Researcher: The target is Fas apoptotic inhibitory molecule 1, a vertebrate protein, and the chain modelled may be just one domain of it. The binder is a nanobody. Both are numbered straight along the chains shown, so binder numbers may differ from antibody schemes.

Target sequence: MTDLVAVWDVALSDGVHKIEFEHGTTSGKRVVYVDGKEEIRKEWMFKLVGKETFYVGAAKTKATINIDAISGFAYEYTLEINGKSLKKYMEDRSKTTNTWVLHMDGENFRIVLEKDAMDVWCNGKKLETAGEFVDDGTETHFSIGNHDCYIKAVSSGKRKEGIIHTLIVDNREIPEIAS

Starting nanobody: QVQLVESGGGLVQAGDSLRLSCAASGRTDSIYVMAWFRQAPGKEREFVAAIIWSGSPTYYADSVRGRFTISKDNAKNTVNLRMNSLKSEDTAIYYCAASTEAPNNRGARPDFYDYWGQGTQVTVSS

The two are predicted to dock like this:
């Protein structure tokens, strides 16, 4: 019998991971699935509240589910990533990454740039890249199948505005996903 | 402060391979990009290759692309330059350089880099 009480989507550099949580409010049963794979199963728990900690994705990102009672009638389920609420984690991530989604060759591609490392990910795999210094910035080149891709980094010329990153695929600019 | 020390230079024959190393010490966690430059007698210092310290991107001058490979070993705080198919025109003093800023269009210019090693001589005889 499925006791599904929470579902979360967590965006990491290697992909969007689905976390599903089952909780038995009589037995204290706890089950955690990550991307459909069972990570935790406890059929019987003496305490009906508490925490469950597990790891998500290629980088083994730490996740914790909190189970808290609301009055005497209901439970609240929250997710923390690396010790931050899911909301705070996602806000911080938007400052340090750029994400693009595009459809080509009958397939969807999720491309992520990690700004601090300048590493590029596509559908869960880190890509080999080649850099070029150009007149107005830098280019980071890579391939997806037979498609020529690069991310162009351009300084605005103003210290406070930072660096603008633009994804080009087959000479077309791909708009970034809005936060 | 960051200190850089090059090693691995020497005399080799045209067509040979050679590996240079640059050891970084001090506040190495502030380094964003590491590079190799070279200077032949009577010429200006020229860009050879660069690598992002905490990431994967690499950059090469056209004259060395396909022959030279820059790599890093973060555990040893070193950057390496493997030089294959060496030519007499590769003869120069090779310098390691570092910057704490992300590269832009000036990443191939010596004035972008704040820290420099003392250099190591590479001589390629015909």

Researcher: What does the site look like?

Modeller: It is a patch of strands and loops with a greasy middle and charged surroundings. Target Met118, Phe133, Ala130, Ala153 and Ile163 offer nonpolar surface. Target Asp116, Asp119, Glu132, Asp135 and Asp136 bring negative charge, while Lys126, Lys158 and Lys160 bring positive charge.

Researcher: And how does the starting nanobody sit on it?

Modeller: Its framework Phe47 and its CDR3 residues Pro103 and Ala108 lie against target Phe133. In CDR2, Ile52 and Pro57 cover target Met118, Ser56 hydrogen-bonds to target Asp119, Thr58 pairs backbone to backbone with target Gly131, and Tyr59 spreads over target Gly131, Glu132, Phe133 and Thr138. CDR3 Asn105 reaches target Asp135 and Asp136. Nothing here is measured in a lab: the structures are computed, and each swap is judged by how a structure prediction model rates the resulting interface.

Researcher: The first step is p.Asn105Lys, in CDR3. Is it harmful or helpful?

Modeller: Neither, apparently; predicted binding stays about the same, so the parent sequence is unchanged. Asn105 hydrogen-bonds through its side chain to the backbone of target Asp135 and also touches target Asp136. Lys105 instead forms a salt bridge with target Asp135 and a backbone-to-backbone hydrogen bond with target Val134. Opposite charges suit each other, but the gain probably only offsets the contacts given up.

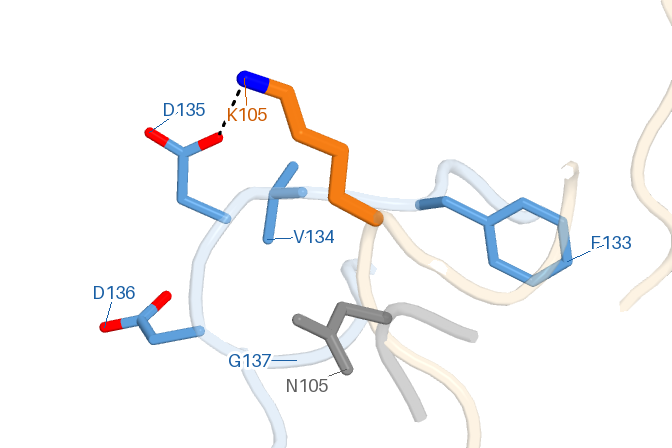
Close-up of p.Asn105Lys near target Phe133, Val134, Asp135, Asp136 and Gly137, with the old side chain gray, the new one orange and the target's residues blue. Dashes in these pictures mark polar contacts in a single prediction; some don't hold up in repeat predictions, and the text doesn't count them.

Researcher: Next, p.Asn105Lys comes together with p.Ala108Leu, also in CDR3. Does the pair make the binder–target association less stable?

Modeller: No, the association is predicted to become more stable, and both swaps carry forward into the parent sequence. Lys105 again bridges to target Asp135 and pairs with the backbone of target Val134. Residue 108 touches target Phe133 before and after, but leucine is the larger nonpolar side chain. Since Lys105 alone is about neutral, the gain seems to depend on Leu108, probably through fuller cover of that aromatic ring. Neighbouring Asn104 also comes to rest on target Asp136.

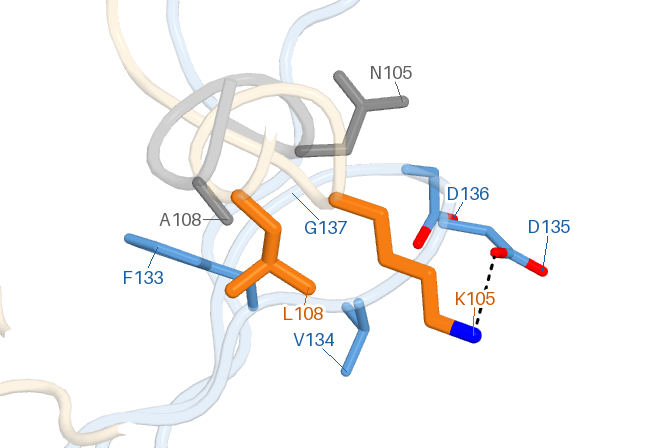
Close-up of p.Asn105Lys with p.Ala108Leu near target Phe133, Val134, Asp135, Asp136 and Gly137.

Researcher: The next step is p.Tyr113Arg, near the end of CDR3. Does the variant retain less affinity for the target than the parent sequence?

Modeller: Yes, it retains far less, by prediction, and Tyr113 stays. Tyr113 only grazes target Phe133, so its direct contact hardly explains so large a drop. The model finds no placement for Arg113 that it trusts. Perhaps a charged side chain is poorly suited to a spot beside an aromatic ring, but the cause remains open.

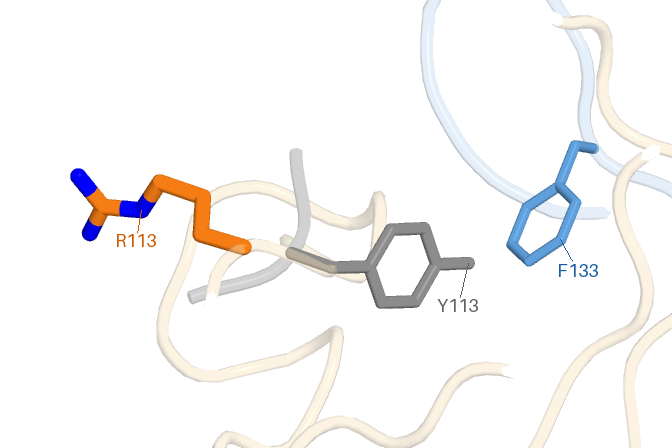
Close-up of p.Tyr113Arg near target Phe133.

Researcher: Now p.Asn104Val, in CDR3 beside Lys105. Harmful or helpful?

Modeller: Harmful, apparently, and by a wide margin in the prediction; Asn104 stays. Its side chain hydrogen-bonds to the backbone of target Asp135, and it lies against target Asp136 and Gly137. Valine's side chain is purely nonpolar and cannot make that hydrogen bond, which likely contributes to the loss. Where Val104 ends up is too uncertain to describe.

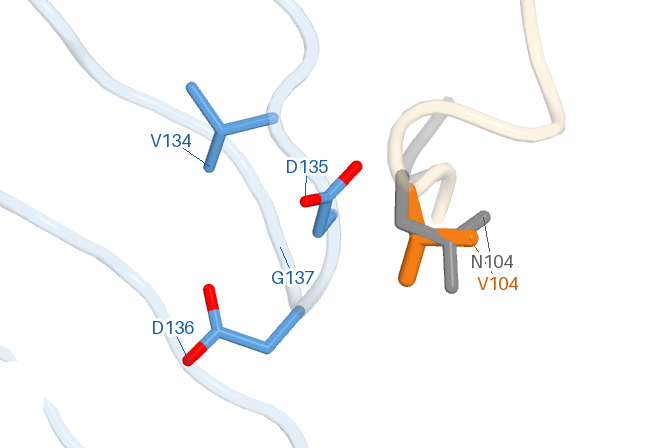
Close-up of p.Asn104Val near target Val134, Asp135, Asp136 and Gly137.

Researcher: Over to CDR2, with p.Ser56Val. Does it make the association less stable?

Modeller: Yes, much less stable, according to the prediction, so Ser56 is kept. This serine makes a backbone-to-backbone hydrogen bond with target Ala117, and its side chain makes another to target Asp119. Valine has no hydroxyl, so the side-chain bond to Asp119 cannot survive; that is the likeliest reason. The variant's own pose is not reliable enough to show what replaces it.

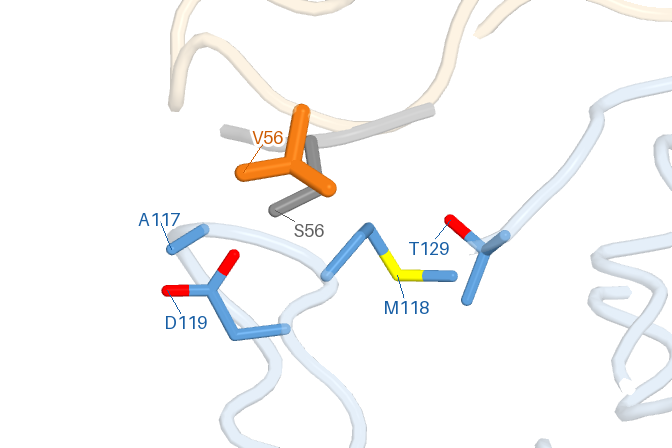
Close-up of p.Ser56Val, laid onto the earlier design's pose, near target Ala117, Met118, Asp119 and Thr129.

Researcher: The same position again: p.Ser56Leu. Does this variant hold less affinity than the parent sequence?

Modeller: Yes, it is predicted to hold less, though the drop is not as large as with valine. Ser56 remains. Leucine also lacks the hydroxyl that meets target Asp119, so the same explanation fits. The contacts don't say why leucine costs less than valine, as Leu56 has no dependable placement either.

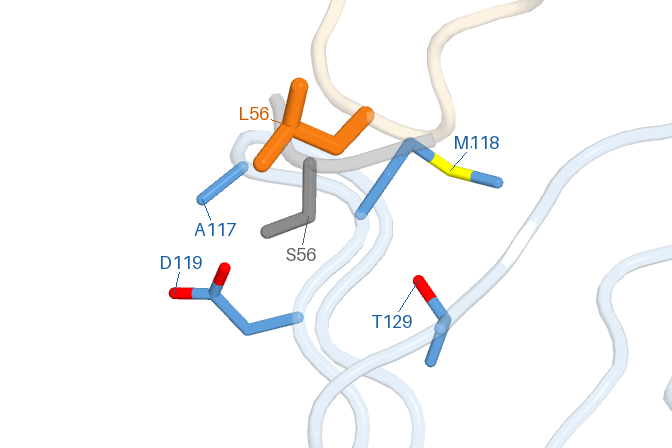
Close-up of p.Ser56Leu near target Ala117, Met118, Asp119 and Thr129.

Researcher: Back to CDR3 for p.Lys105Arg. Is that harmful or helpful?

Modeller: Neither, apparently: the predicted interface rates about the same, and the parent sequence keeps Lys105. Both side chains form a salt bridge with target Asp135, lie against target Val134 and Asp135, and leave the backbone pairing with Val134 intact. Both are long and positively charged, which probably makes them interchangeable here.

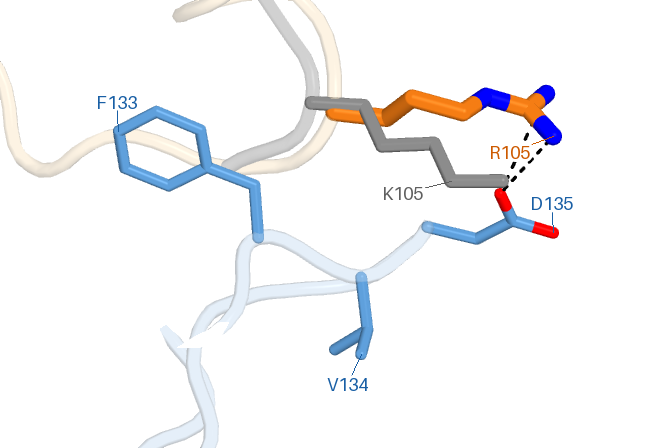
Close-up of p.Lys105Arg near target Phe133, Val134 and Asp135.

Researcher: Next, p.Lys105Arg together with p.Pro103Ala, both in CDR3. Does the association become less stable?

Modeller: Yes, it becomes far less stable in the prediction, and neither swap is carried forward. Pro103 sits on target Phe133, while Lys105 holds target Asp135. Arg105 alone is about neutral, so suspicion falls on Ala103. Alanine has less nonpolar surface to offer Phe133, a plausible reason for the loss. The model is unsure where either new side chain goes.

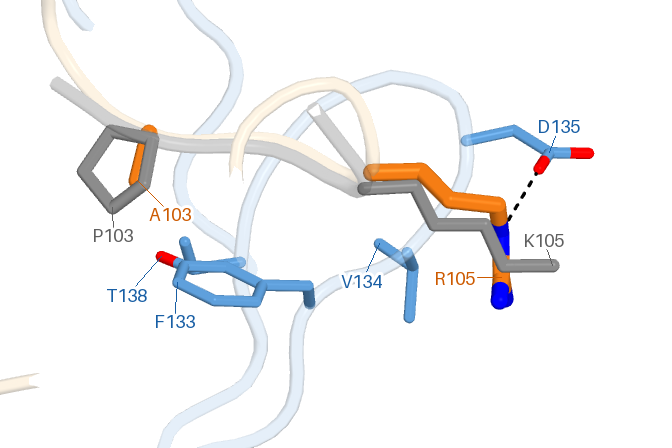
Close-up of p.Lys105Arg with p.Pro103Ala near target Phe133, Val134, Asp135 and Thr138.

Researcher: Now p.Tyr32Trp in CDR1, paired with p.Ile52Phe in CDR2. Does the variant retain less affinity than the parent sequence?

Modeller: Yes, it is predicted to retain less, so Tyr32 and Ile52 stay. Tyr32 lies against target Ile163, and Trp32 adds contact with target Arg159. Ile52 only brushes target Asp116, whereas Phe52 reaches target Met118 and Thr138. On paper the pair touches more, so the contacts don't explain the loss, and nothing here separates one swap from the other.

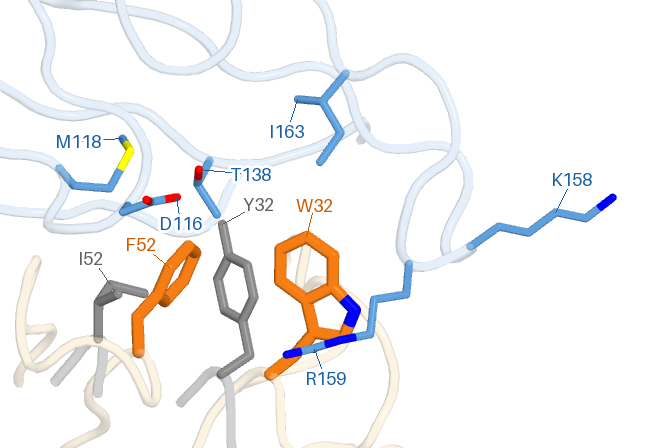
Close-up of p.Tyr32Trp with p.Ile52Phe near target Asp116, Met118, Thr138, Lys158, Arg159 and Ile163.

Researcher: The next step joins p.Pro57Thr in CDR2 with p.Thr100Glu in CDR3. Harmful or helpful?

Modeller: Neither, apparently; the prediction is about level, and the parent sequence stands. Pro57 lies on target Met118, while Thr57 hydrogen-bonds through its side chain to that residue's backbone. One kind of contact may simply stand in for the other. Thr100 has no steady partner on the target, and Glu100 makes only slight contact with target Arg159. As the swaps come together, their separate effects stay unknown.

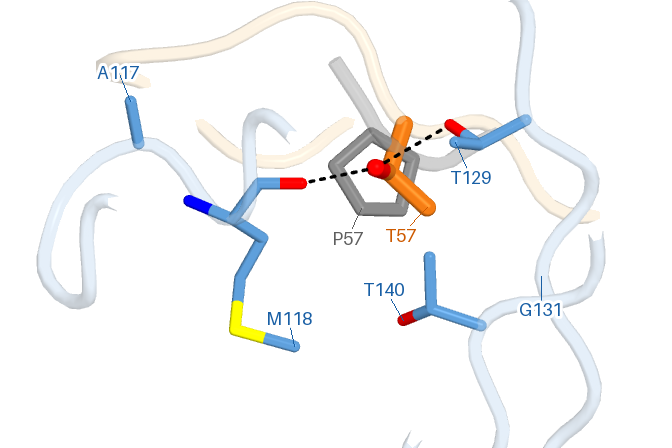
Close-up of p.Pro57Thr near target Ala117, Met118, Thr129, Gly131 and Thr140.

Researcher: Position 57 once more, with p.Pro57Val alone. Does it make the association less stable?

Modeller: No, the association is predicted to become more stable, and Val57 joins the parent sequence. Pro57 covers target Met118; Val57 does too, and also reaches target Thr140. Binder Ile52 now settles on Met118 as well. The likely benefit is more nonpolar contact around Met118.

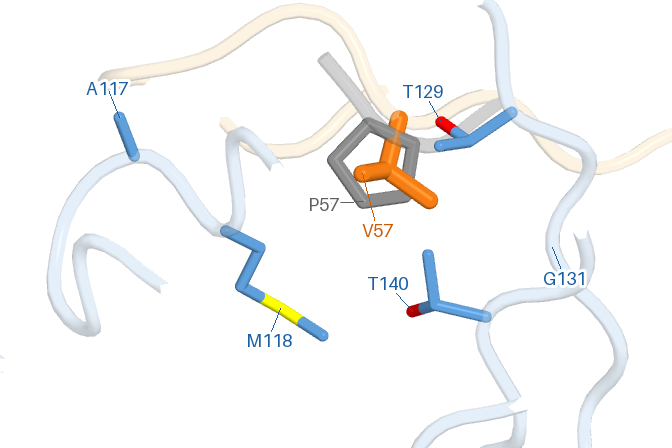
Close-up of p.Pro57Val near target Ala117, Met118, Thr129, Gly131 and Thr140.

Researcher: In CDR1, the next step is p.Tyr32Phe. Does this variant hold less affinity than the parent sequence?

Modeller: No, it holds more, by prediction, and Phe32 carries forward. Tyr32 has only light contact with target Met118 and Ile163, while Phe32 rests firmly on Met118. Losing the polar hydroxyl probably suits this nonpolar neighbour. Elsewhere, Ile52 gains contact with target Ala117, and the backbone of Ser56 gains a hydrogen bond to target Asp119.

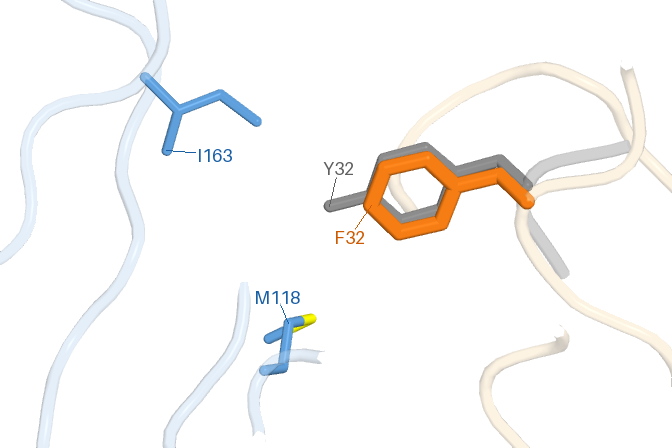
Close-up of p.Tyr32Phe near target Met118 and Ile163.

Researcher: Now p.Gly55Lys, in CDR2. Is it harmful or helpful?

Modeller: Harmful, apparently, with a large predicted loss, so Gly55 stays. Glycine has no side chain beyond a hydrogen and just skims target Ala117 and Asp119. Lysine could in principle be drawn to the acidic residues nearby, yet the model cannot place it with confidence. Its bulk may be the problem, though that is only an inference.

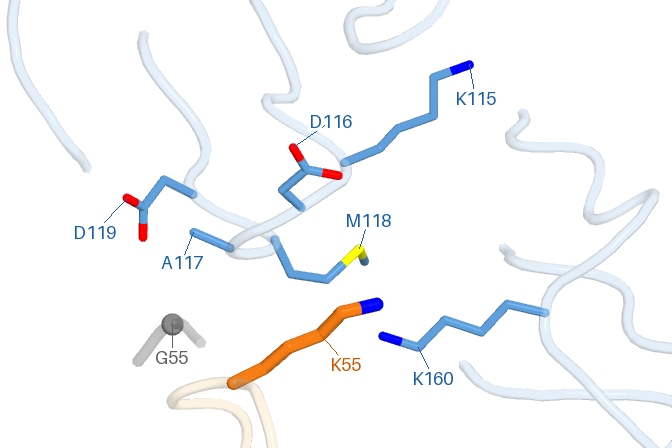
Close-up of p.Gly55Lys near target Lys115, Asp116, Ala117, Met118, Asp119 and Lys160.

Researcher: Two CDR3 swaps come next, p.Ala102Tyr and p.Asn104Ile. Do they make the association less stable?

Modeller: Yes, it is predicted to be less stable, and both original residues stay. Ala102 scarcely meets target Ile163, whereas Tyr102 covers target Met118, Ala153 and Ile163 and hydrogen-bonds to target His165. Asn104 touches target Gly137, and Ile104 adds target Ser155. Against those gains, binder Ser54 loses its side-chain hydrogen bond to the backbone of target Asp116. That may be part of the cost, but the step can't assign blame to either swap.

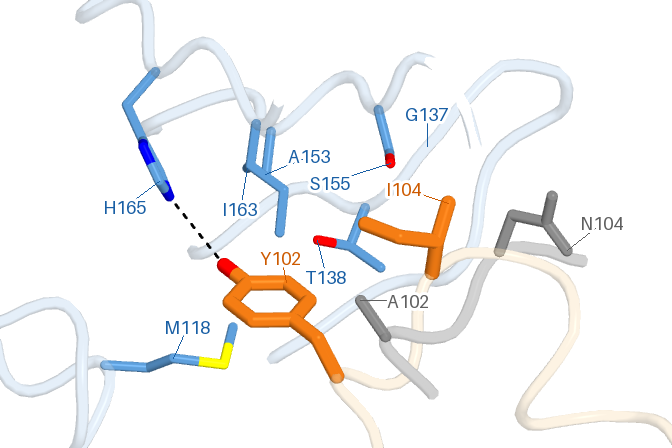
Close-up of p.Ala102Tyr with p.Asn104Ile near target Met118, Gly137, Thr138, Ala153, Ser155, Ile163 and His165.

Researcher: Position 102 again, with p.Ala102Phe alone. Does this variant retain less affinity than the parent sequence?

Modeller: No, the prediction has it retaining more, and Phe102 enters the parent sequence. From alanine's faint touch on target Ile163, the contact grows to take in target Met118, Gly137, Thr138, Ala153, Ser155 and Ile163. A large aromatic side chain probably fills this mostly nonpolar area well. That outweighs a lost contact between binder Ile52 and target Ala117.

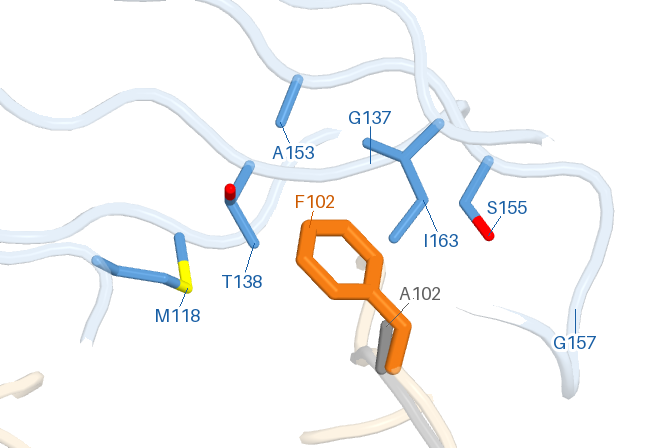
Close-up of p.Ala102Phe near target Met118, Gly137, Thr138, Ala153, Ser155, Gly157 and Ile163.

Researcher: Next is p.Asn104Ser, in CDR3. Harmful or helpful?

Modeller: Neither, apparently; predicted binding is about the same, and the parent sequence keeps Asn104. Asparagine now touches target Gly137, and Ser104 does likewise. Both are small and polar, which likely explains the tolerance.

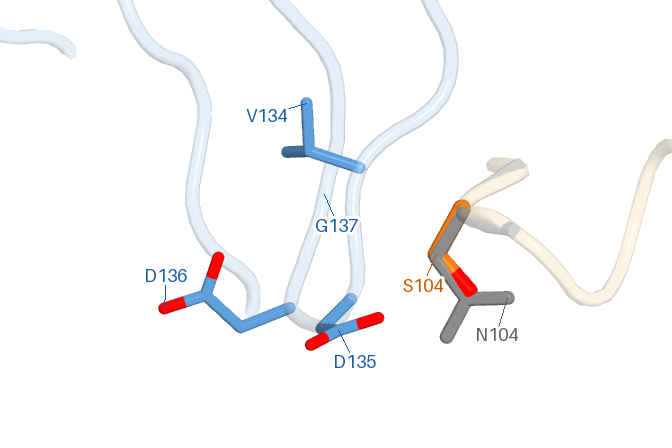
Close-up of p.Asn104Ser near target Val134, Asp135, Asp136 and Gly137.

Researcher: And p.Ser56Pro, in CDR2: does it make the association less stable?

Modeller: Yes, far less stable, the prediction says, and Ser56 stays. Ser56 hydrogen-bonds to target Asp119 through both backbone and side chain. Pro56 makes neither bond, and only skims target Ala117, Met118 and Asp119. Phe32 and Ile52 also lose target Met118, and Val57 loses target Thr140. Asn104 regains target Asp135, but evidently not enough to compensate. Proline, too, lacks serine's hydroxyl, a likely part of the cost.

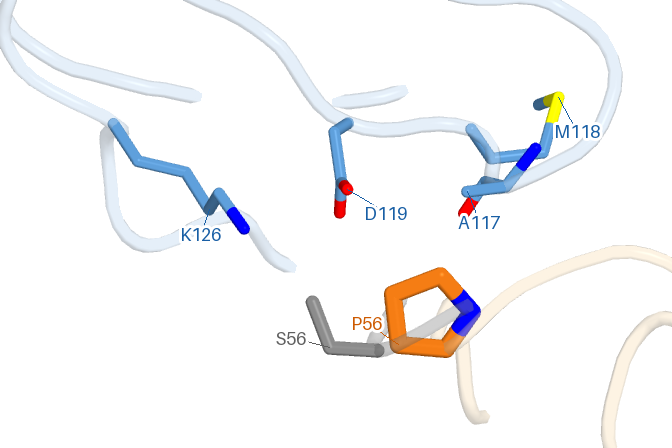
Close-up of p.Ser56Pro near target Ala117, Met118, Asp119 and Lys126.

Researcher: Which design is the overall best?

Modeller: The parent sequence as it now stands, with p.Tyr32Phe, p.Pro57Val, p.Ala102Phe, p.Asn105Lys and p.Ala108Leu. It is predicted to bind far better than the starting nanobody, though confidence in the modelled interface is only moderate.

Final nanobody: QVQLVESGGGLVQAGDSLRLSCAASGRTDSIFVMAWFRQAPGKEREFVAAIIWSGSVTYYADSVRGRFTISKDNAKNTVNLRMNSLKSEDTAIYYCAASTEFPNKRGLRPDFYDYWGQGTQVTVSS

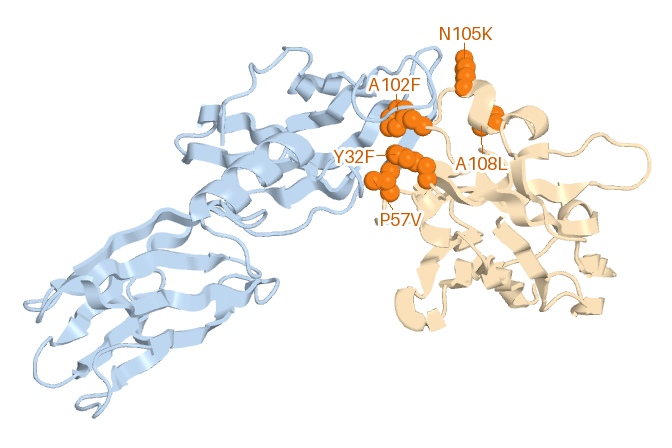
The whole final complex, with the target pale blue, the nanobody pale orange and the side chains that differ from the start shown as orange spheres.

Researcher: So what does this target want from a binder?

Modeller: The predictions favor nonpolar cover over two centres. Around target Met118, that means phenylalanine at 32 and 102, valine at 57, and the existing Ile52. Around target Phe133, it means leucine at 108 alongside Phe47, Pro103 and Tyr59. More contact is no guarantee, though: the paired swaps with Trp32 and Phe52, and with Tyr102 and Ile104, both rate worse, and neither pair reveals which member is at fault.

Researcher: And the polar positions?

Modeller: Ser56 looks hardest to replace, since valine, leucine and proline all lose ground and all lack its hydroxyl for target Asp119. Position 104 favors a small polar residue, asparagine or serine, over valine. Position 105 accepts lysine or arginine against target Asp135, but asparagine does about as well in the starting design, so charge there is an option rather than a proven gain. Thr58 keeps its backbone pairing with target Gly131 and is untested.

Researcher: What is best avoided?

Modeller: The predictions disfavor lysine at Gly55 and arginine at Tyr113, and they advise caution about trimming Pro103 to alanine, which is tried only alongside Arg105. Whether any of these designs really binds remains unknown until someone measures it.